# Reading a Nanobody Interface on an Aromatic Helix of a WYL Domain Protein

The target is a WYL domain-containing protein from Enterobacterales, and the binder is a nanobody, a single antibody domain that reaches its target mainly through three loops, CDR1, CDR2 and CDR3. The chemical problem is a mixed surface. Large aromatic side chains crowd the middle of the site, while charged residues sit around them. A binder has to cover the greasy part snugly and still give the charges suitable partners.

Every structure and every verdict on binding here is a model's computed estimate, plausible but never tested at the bench.

Target sequence: MLGSPSKRLEDLSLVQRDRLAYIDFRLYFFGEIGRPDLIERFGVAPAGATRDLALYREIVPHNITFDGSNKIYRIGQAFSPLF

Starting nanobody sequence: QVQLVESGGGPVEAGGSLRLSCAASGRTFSDYFYAWFRQAPGKEREFLSVLNARRGFTSIADSVKGRFTMSRDPAKITVYLQMNGLKPEDTAVYYCAAVAVSGGRPGGSESGFDDWGQGTQVTVSS

Modelled complex:
């Protein structure tokens, strides 16, 4: 069920990979990402941003956590760059 | 460990444009974050933008969004800051900074960057 992160990426389009790579970048550099960051960068609808974040979390669950108090995603303690 | 040399600064009239360059050397270009900061007289350094050199991803500070863009040329081992619609309040020394991607999570804080250039002066006349 849980294939390697690299194998999960092979099934994605280049556009999908770019969106996930941006999540990876923002988590690593800033320690956080919100749906507005994806919407601003890629022009995706809010539901699309939610789907991108959910997919990222599915592939690398230890890289990302949700801060419900501030409604923002934060870098996971065991972060390892996917890209 | 990365040596950084900024260039392209100088006097410019309000509304004008400049492109700053930051030539990097000493380490593998793609392994670093590069950033631009600026410092006006009597003020703290202000974060302007960051670039992930491997993929070319950038983020621009709200204060200059829409006017400034950051880019790279891997063949020339150089990052750029394109500045349009310049205003007198953009007058400052502009600095390039770098930190290894593997070395941490710098955020927009100047303390998160290990290597700095000498700076290049931009002076915008009204």
């Amino acid at each position: 069920m849980l294939g390697s992160p690299s194998k999960r990426l092979e099934d994605l389009s280049l556009v999908q990979r770019d969106r996930l790579a941006y999540i990876d970048f923002r988590l690593y550099f800033f320690g956080e990402i919100g749906r507005p960051d994806l919407i601003e960068r890629f022009g995706v609808a809010p539901a699309g941003a939610t789907r991108d974040l959910a997919l990222y979390r599915e592939i690398v669950p230890h890289n990302i956590t949700f801060d419900g108090s501030n409604k923002i995603y934060r870098i996971g303690q065991a972060f390892s760059p996917l890209f | 460990q990365v040596q950084l040399v900024e260039s392209g600064g100088g006097p410019v009239e309000a509304g004008g444009s400049l492109r700053l360059s930051c030539a990097a050397s000493g380490r593998t270009f793609s392994d670093y974050f590069y950033a631009w900061f600026r410092q006006a007289p009597g003020k703290e350094r202000e974060f302007l933008s960051v670039l992930n050199a491997r993929r070319g991803f950038t983020s621009i500070a709200d204060s200059v969004k829409g006017r400034f863009t950051m880019s790279r040329d891997p063949a020339k081992i150089t990052v750029y800051l394109q500045m349009n619609g310049l205003k007198p309040e953009d007058t400052a020394v502009y600095y390039c900074a770098a930190v290894a991607v593997s070395g941490g999570r710098p955020g927009g804080s100047e303390s998160g960057f290990d290597d700095w250039g000498q700076g290049t002066q931009v002076t915008v006349s009204s």

Residues are numbered sequentially along each chain as shown, not by an antibody scheme.

In the starting design, binder residues Phe33 (CDR1), Phe47 (framework), Val50 and Phe57 (CDR2) and Phe113 (CDR3) cover a target helix rich in aromatics: Tyr22, Phe25, Tyr28, Phe29 and Phe30. At the edges, binder Arg55 forms a salt bridge with target Asp18, and binder Lys65 forms one with target Glu40. Each design below is compared with the template, the best design so far.

## The CDR3 turn beside Phe29

The first design combines three replacements: Phe57 to Tyr in CDR2, with Pro106 to Val and Gly107 to Trp in CDR3. It is a far poorer predicted binder, and the template stays. In the template, Phe57 lies against target Ala21, Tyr22 and Phe25, Pro106 touches Phe29, and Gly107 shares a backbone-to-backbone hydrogen bond with Phe29. The model finds no trustworthy placement for the variant. Trp107 is much bulkier than glycine and may not fit, but the three effects cannot be separated.

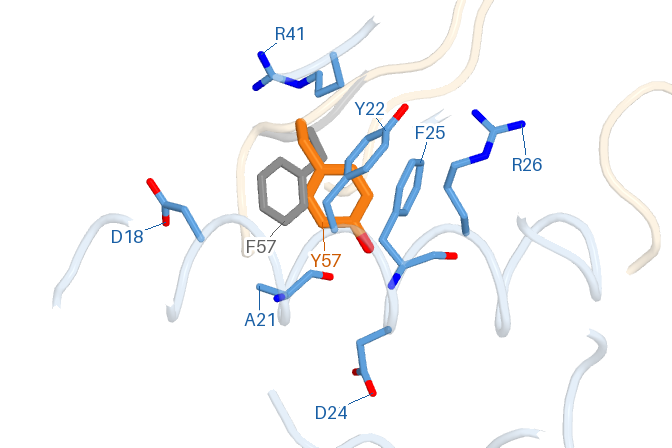
Binder Phe57 to Tyr, old side chain gray and new one orange, near target residues (blue) including Ala21, Tyr22 and Phe25, with the variant laid onto the earlier pose. Dashes in these pictures mark polar contacts in a single prediction; some don't hold up in repeat predictions, and the text doesn't count them.

The next design pairs Pro106 to Gln with Gly107 to Arg. It is inferior by the score, so the template is kept. Both replacements put polar or charged side chains beside target Phe29, a nonpolar neighbour that offers them little. That may contribute, though the modelled complex is too uncertain to show new contacts.

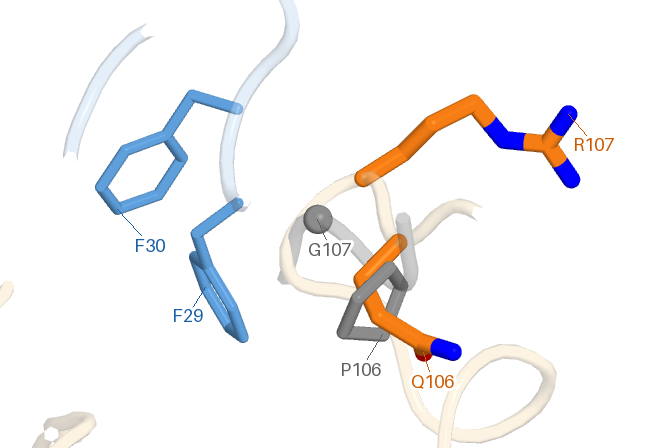
Binder Pro106 to Gln and Gly107 to Arg near target Phe29 and Phe30, laid onto the earlier pose.

Pro106 to Tyr is then tried alone. Predicted binding is reduced, and the template remains. Proline makes a compact contact with target Phe29; tyrosine is aromatic but much larger, so crowding is a reasonable inference. Again, the model does not commit to a pose.

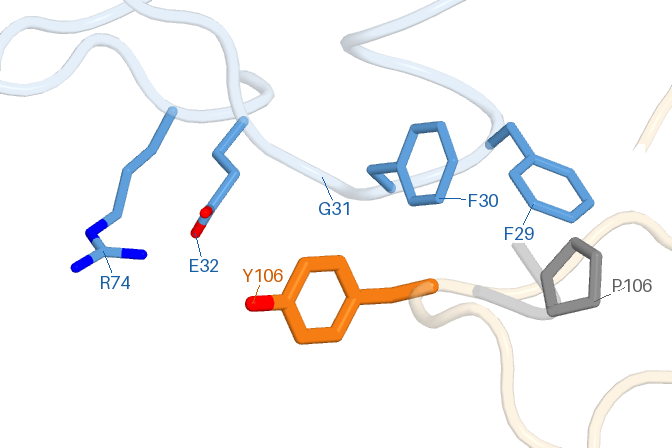
Binder Pro106 to Tyr near target Phe29, Phe30, Gly31, Glu32 and Arg74, laid onto the earlier pose.

## The CDR1 aromatic and two arginines

Phe33 to Ala, a single replacement in CDR1, gives a far poorer predicted binder; the template is unchanged. Phe33 touches target Phe25, Tyr28 and Phe29 at once. Alanine is nonpolar too, but so small that it probably leaves a gap among them, and the predicted complex loses its definition.

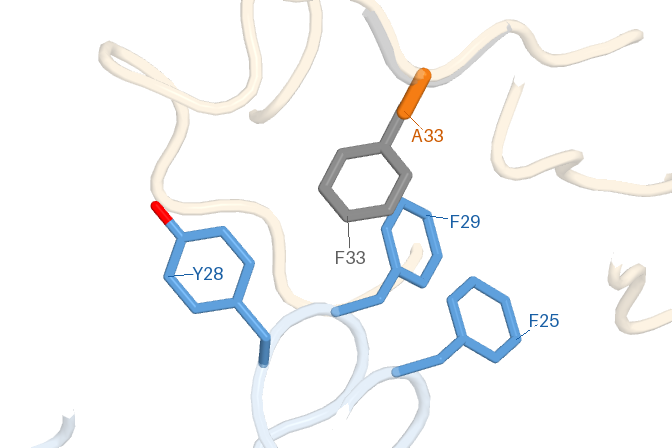
Binder Phe33 to Ala near target Phe25, Tyr28 and Phe29, laid onto the earlier pose.

Two arginines are reversed in charge next: Arg55 to Glu in CDR2 and Arg105 to Glu in CDR3. The design is far inferior by the score and is set aside. Arg55 pairs with target Asp18 and rests on Ala21, while Arg105 lies along Tyr28 and Ile75. Glu55 would place a negative charge near Asp18, where repulsion is likely. How much the change at 105 adds is unknown.

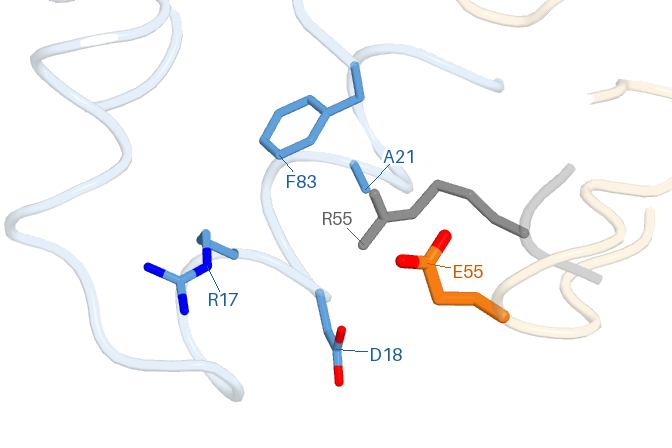
Binder Arg55 to Glu near target Arg17, Asp18, Ala21 and Phe83.

## The CDR3 arm toward Pro81 and Phe83

Three CDR3 replacements arrive together: Val101 to Phe, Gly104 to Arg and Ser109 to Phe. This is a better predicted binder and becomes the new template. Gly104 had only grazed target Tyr28; Arg104 lies on Tyr28 and Pro81, and its side chain hydrogen-bonds to the backbone of Phe83. Phe101 gains no lasting contact, and Phe109 only brushes Phe29. The contacts therefore point to Arg104, but no variant isolates it.

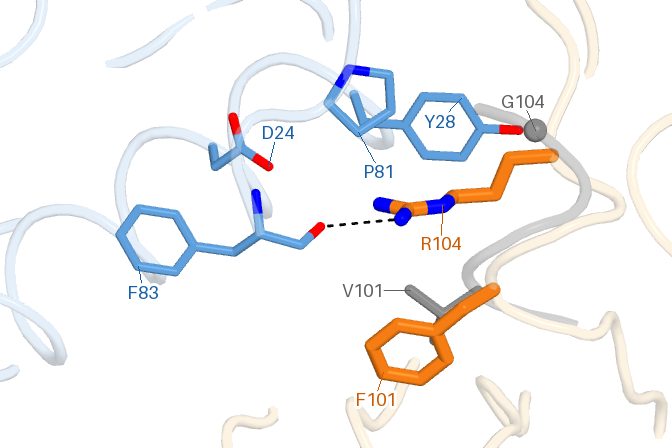
Binder Gly104 to Arg and Val101 to Phe near target Asp24, Tyr28, Pro81 and Phe83, with the old binder laid onto the new pose.

Arg55 to Tyr is now combined with Arg104 to Gly, which undoes one of the replacements just adopted. Predicted binding is greatly reduced, and the template holds. Tyrosine cannot replace the salt bridge to target Asp18, and glycine has no side chain to reach Pro81 or Phe83. Either loss could matter; the uncertain pose does not apportion them.

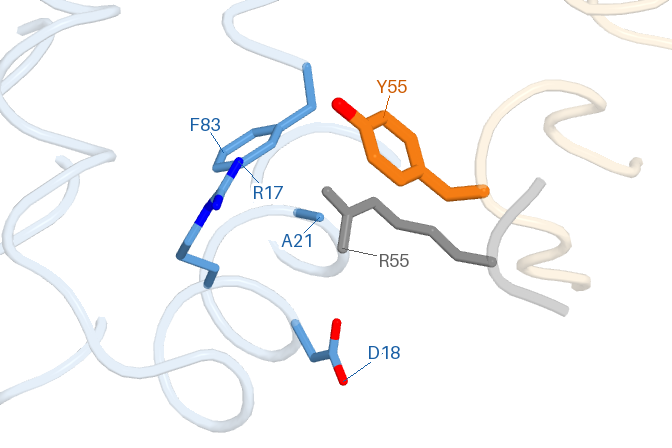
Binder Arg55 to Tyr near target Arg17, Asp18, Ala21 and Phe83.

The same Arg104 to Gly replacement appears with Phe57 to Ile. The result is a far poorer predicted binder, so nothing is carried forward. In the template, Phe57 touches a broad patch of Asp18, Ala21, Tyr22, Phe25, Arg41 and Phe42. Isoleucine is nonpolar but lacks the flat aromatic ring, which may cost coverage; losing Arg104 confounds the comparison.

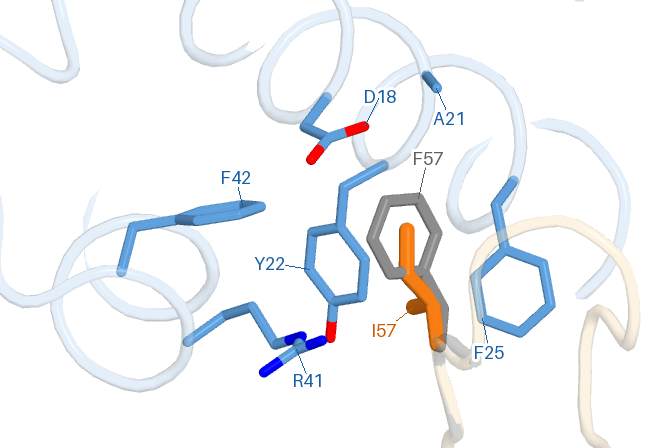
Binder Phe57 to Ile near target Asp18, Ala21, Tyr22, Phe25, Arg41 and Phe42, laid onto the earlier pose.

Asn52 to Gln, Arg55 to Val and Pro106 to Leu make up the following design. It is far inferior by the score, and the template survives. Asn52 sits on target Phe25, Arg55 again pairs with Asp18, and Pro106 now only skims Tyr28. Valine has no charge for Asp18, a likely part of the cost, though no share can be assigned.

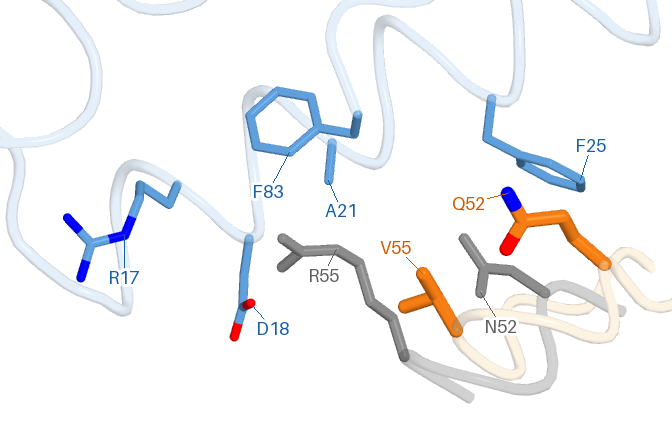
Binder Arg55 to Val and Asn52 to Gln near target Arg17, Asp18, Ala21, Phe25 and Phe83.

## CDR1 and CDR2 across the helix

Phe33 to Leu in CDR1 and Asn52 to Leu in CDR2 are made together. The pair is a better predicted binder and joins the template. Leu33 rests on target Phe25 and Tyr28, and Leu52 stays on Phe25, now with a nonpolar side chain in place of a polar one. That match is a plausible reason, but the whole pose shifts and Phe101 gains contact with Tyr28 and Pro81, so credit stays shared.

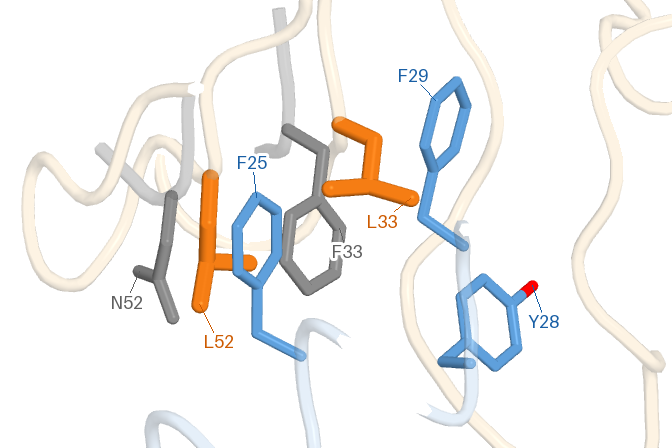
Binder Phe33 to Leu and Asn52 to Leu near target Phe25, Tyr28 and Phe29.

Arg55 to Tyr returns, this time with Ser102 to Val in CDR3. It is a poorer predicted binder, and the template stands. Here the pose is clear: Tyr55 still lies on target Ala21 and gains Phe83, yet the salt bridge with Asp18 is gone. Neighbouring Arg54 gains a side-chain hydrogen bond to the backbone of Phe83. Those gains apparently do not repay the lost charge pairing, though Val102, which makes only glancing contacts, may also play a part.

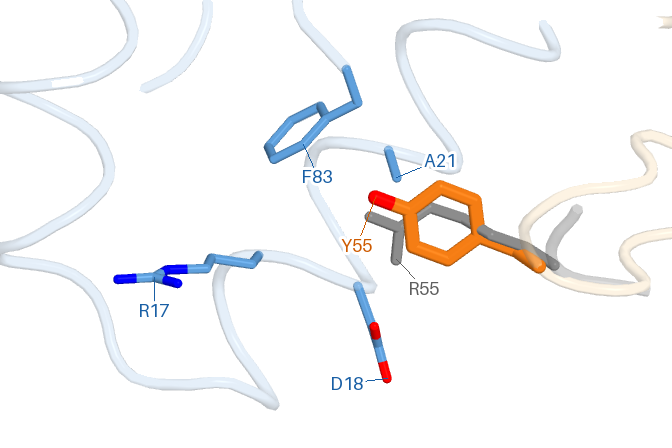
Binder Arg55 to Tyr near target Arg17, Asp18, Ala21 and Phe83.

Three CDR2 replacements follow: Leu52 to Ile, Phe57 to Leu and Ser59 to Lys. Predicted binding falls sharply, so the template is retained. Leu52 covers target Phe25, Phe57 spans Asp18 through Arg41, and Ser59 sits on Phe30. Leu57 gives up the aromatic ring, which may weaken that broad contact, but the model settles on no clear pose and the three changes remain entangled.

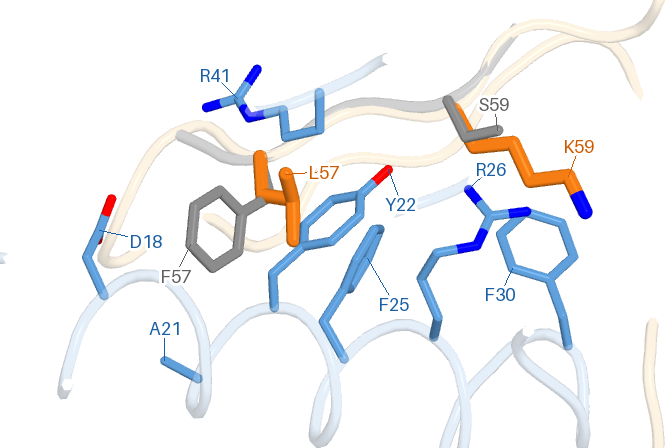
Binder Phe57 to Leu and Ser59 to Lys near target residues including Asp18, Tyr22, Phe25, Arg26 and Phe30, laid onto the earlier pose.

Arg55 to Phe, Thr58 to Ile and Arg105 to Tyr come as another trio. The design is a far poorer predicted binder and is not adopted. Two positive charges disappear, including the partner of target Asp18; Arg105 had lain on Tyr28, and Thr58 had made only slight contacts. Loss of the Asp18 pairing is a likely contributor, not an isolated cause.

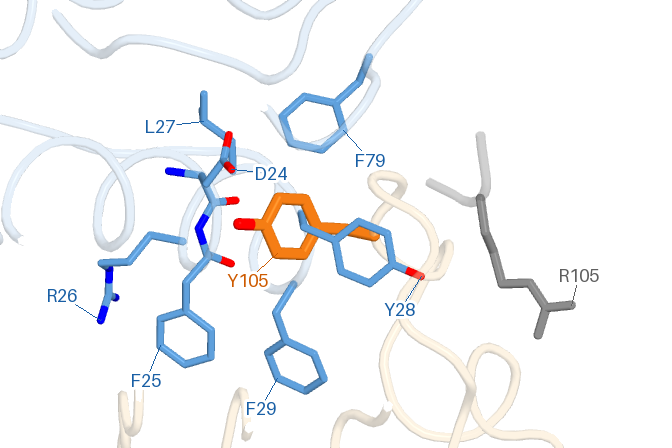
Binder Arg105 to Tyr near target residues including Phe25, Tyr28, Phe29 and Phe79, laid onto the earlier pose.

## The CDR3 base over Phe29 and Phe30

Gly108 to Pro is a single replacement. It is a far better predicted binder and becomes the template. Gly108 had no lasting contact with the target; Pro108 lies on Phe29 and Phe30, probably because its ring supplies nonpolar surface that glycine lacks. Around it, Leu33 moves from Phe25 to Phe29, Phe47 gains Phe30, and Lys65 regains packing on Glu40.

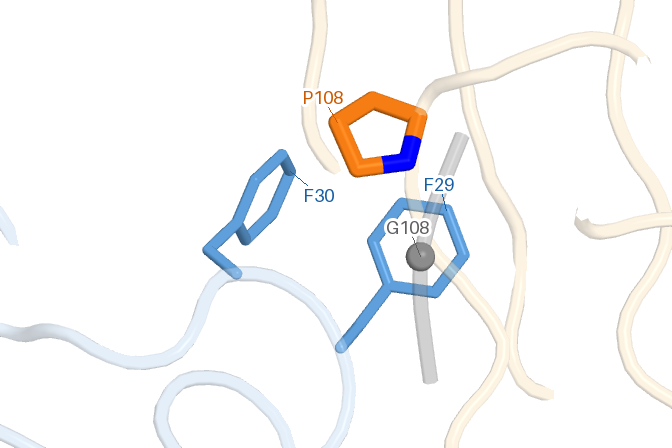
Binder Gly108 to Pro near target Phe29 and Phe30, with the old binder laid onto the new pose.

Pro108 to Leu is paired with Phe113 to Tyr. Predicted binding is far worse, and the template is kept. Leu108 holds target Phe29 but loses Phe30, while Tyr113 only grazes Phe29. Phe47 and Val50 also lose Phe30. Leucine is nonpolar as well, so greasiness alone does not explain proline's advantage; the changed shape may matter, but Tyr113 clouds the test.

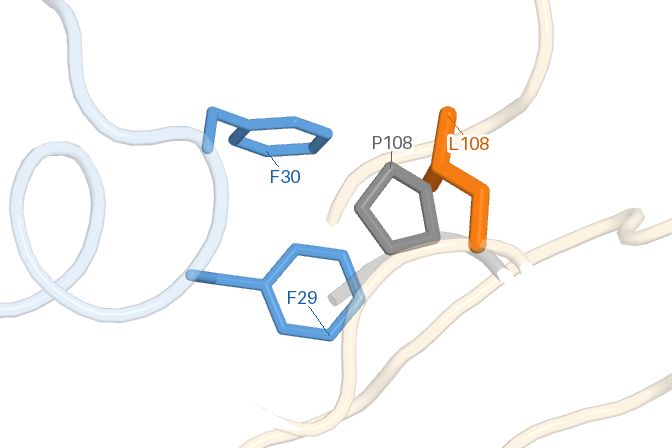
Binder Pro108 to Leu near target Phe29 and Phe30.

Phe57 to Ile is revisited with Arg105 to Val. This design is far inferior by the score, leaving the template as it was. Arg105's side chain hydrogen-bonds to the backbone of target Tyr28 and rests on Tyr28 and Ile75. Valine's side chain cannot form that hydrogen bond, a probable cost, while Ile57 again gives up the aromatic ring.

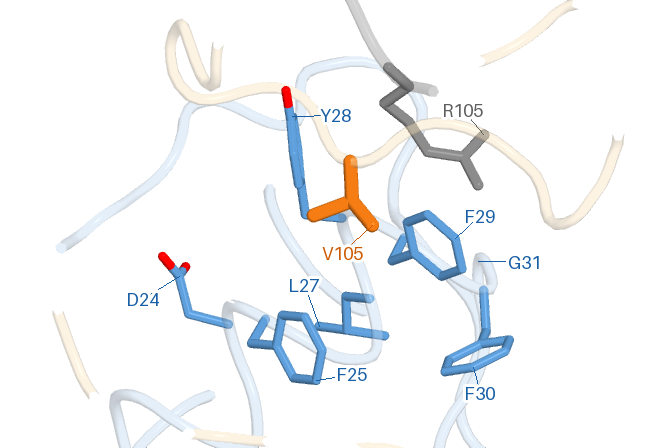
Binder Arg105 to Val near target residues including Leu27, Tyr28, Phe29 and Phe30, laid onto the earlier pose.

Phe101 to Leu is made alone. Predicted binding is essentially unchanged, and the template keeps Phe101. The contact with target Tyr28 thins from packing to a light touch, with no visible penalty. Perhaps either nonpolar side chain is adequate at this edge.

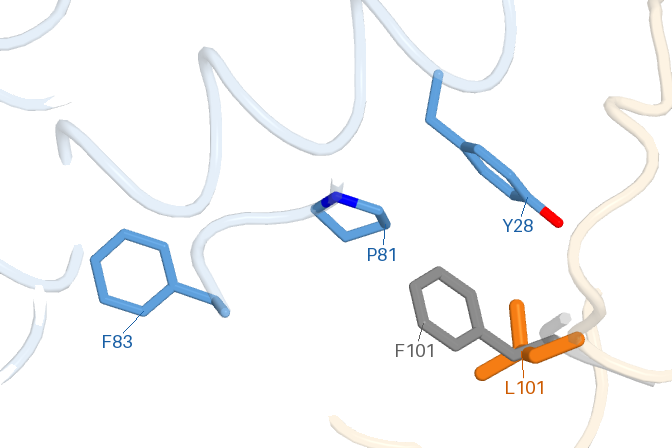
Binder Phe101 to Leu near target Tyr28, Pro81 and Phe83.

## What this target wants from a binder

The best design overall is the one that introduced Pro108. It also carries Leu33, Leu52, Phe101, Arg104 and Phe109, and it is a far better predicted binder than the start.

Final nanobody sequence: QVQLVESGGGPVEAGGSLRLSCAASGRTFSDYLYAWFRQAPGKEREFLSVLLARRGFTSIADSVKGRFTMSRDPAKITVYLQMNGLKPEDTAVYYCAAVAFSGRRPGPFESGFDDWGQGTQVTVSS

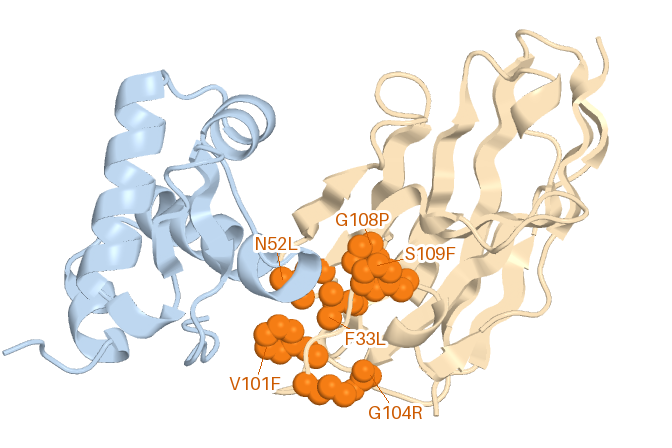
The whole final complex, target pale blue and binder pale orange, with side chains that differ from the start shown as orange spheres.

The predictions favor a nonpolar centre with charged edges. Position 33 needs a side chain large enough to cover the helix: alanine alone fares far worse, while leucine works alongside Leu52. Position 52 appears to suit leucine over target Phe25. Position 57 is best left as phenylalanine; tyrosine, isoleucine and leucine all accompany poorer predictions, though always with other changes.

Arginine at 55 is the steadiest charged feature, facing target Asp18. Glutamate, tyrosine, valine and phenylalanine there all appear in poorer designs, never alone. Arg105 likewise seems worth keeping beside Tyr28, and Arg104 is a promising reach toward Pro81 and Phe83.

In CDR3, proline at 108 has the clearest support, from a single replacement. Pro106 is best kept, since tyrosine alone lowers the prediction, and bulky side chains at Gly107 look risky. Position 101 tolerates phenylalanine or leucine. Avoid gaps over the aromatic helix, negative charge facing Asp18, and extra bulk in the tight CDR3 turn.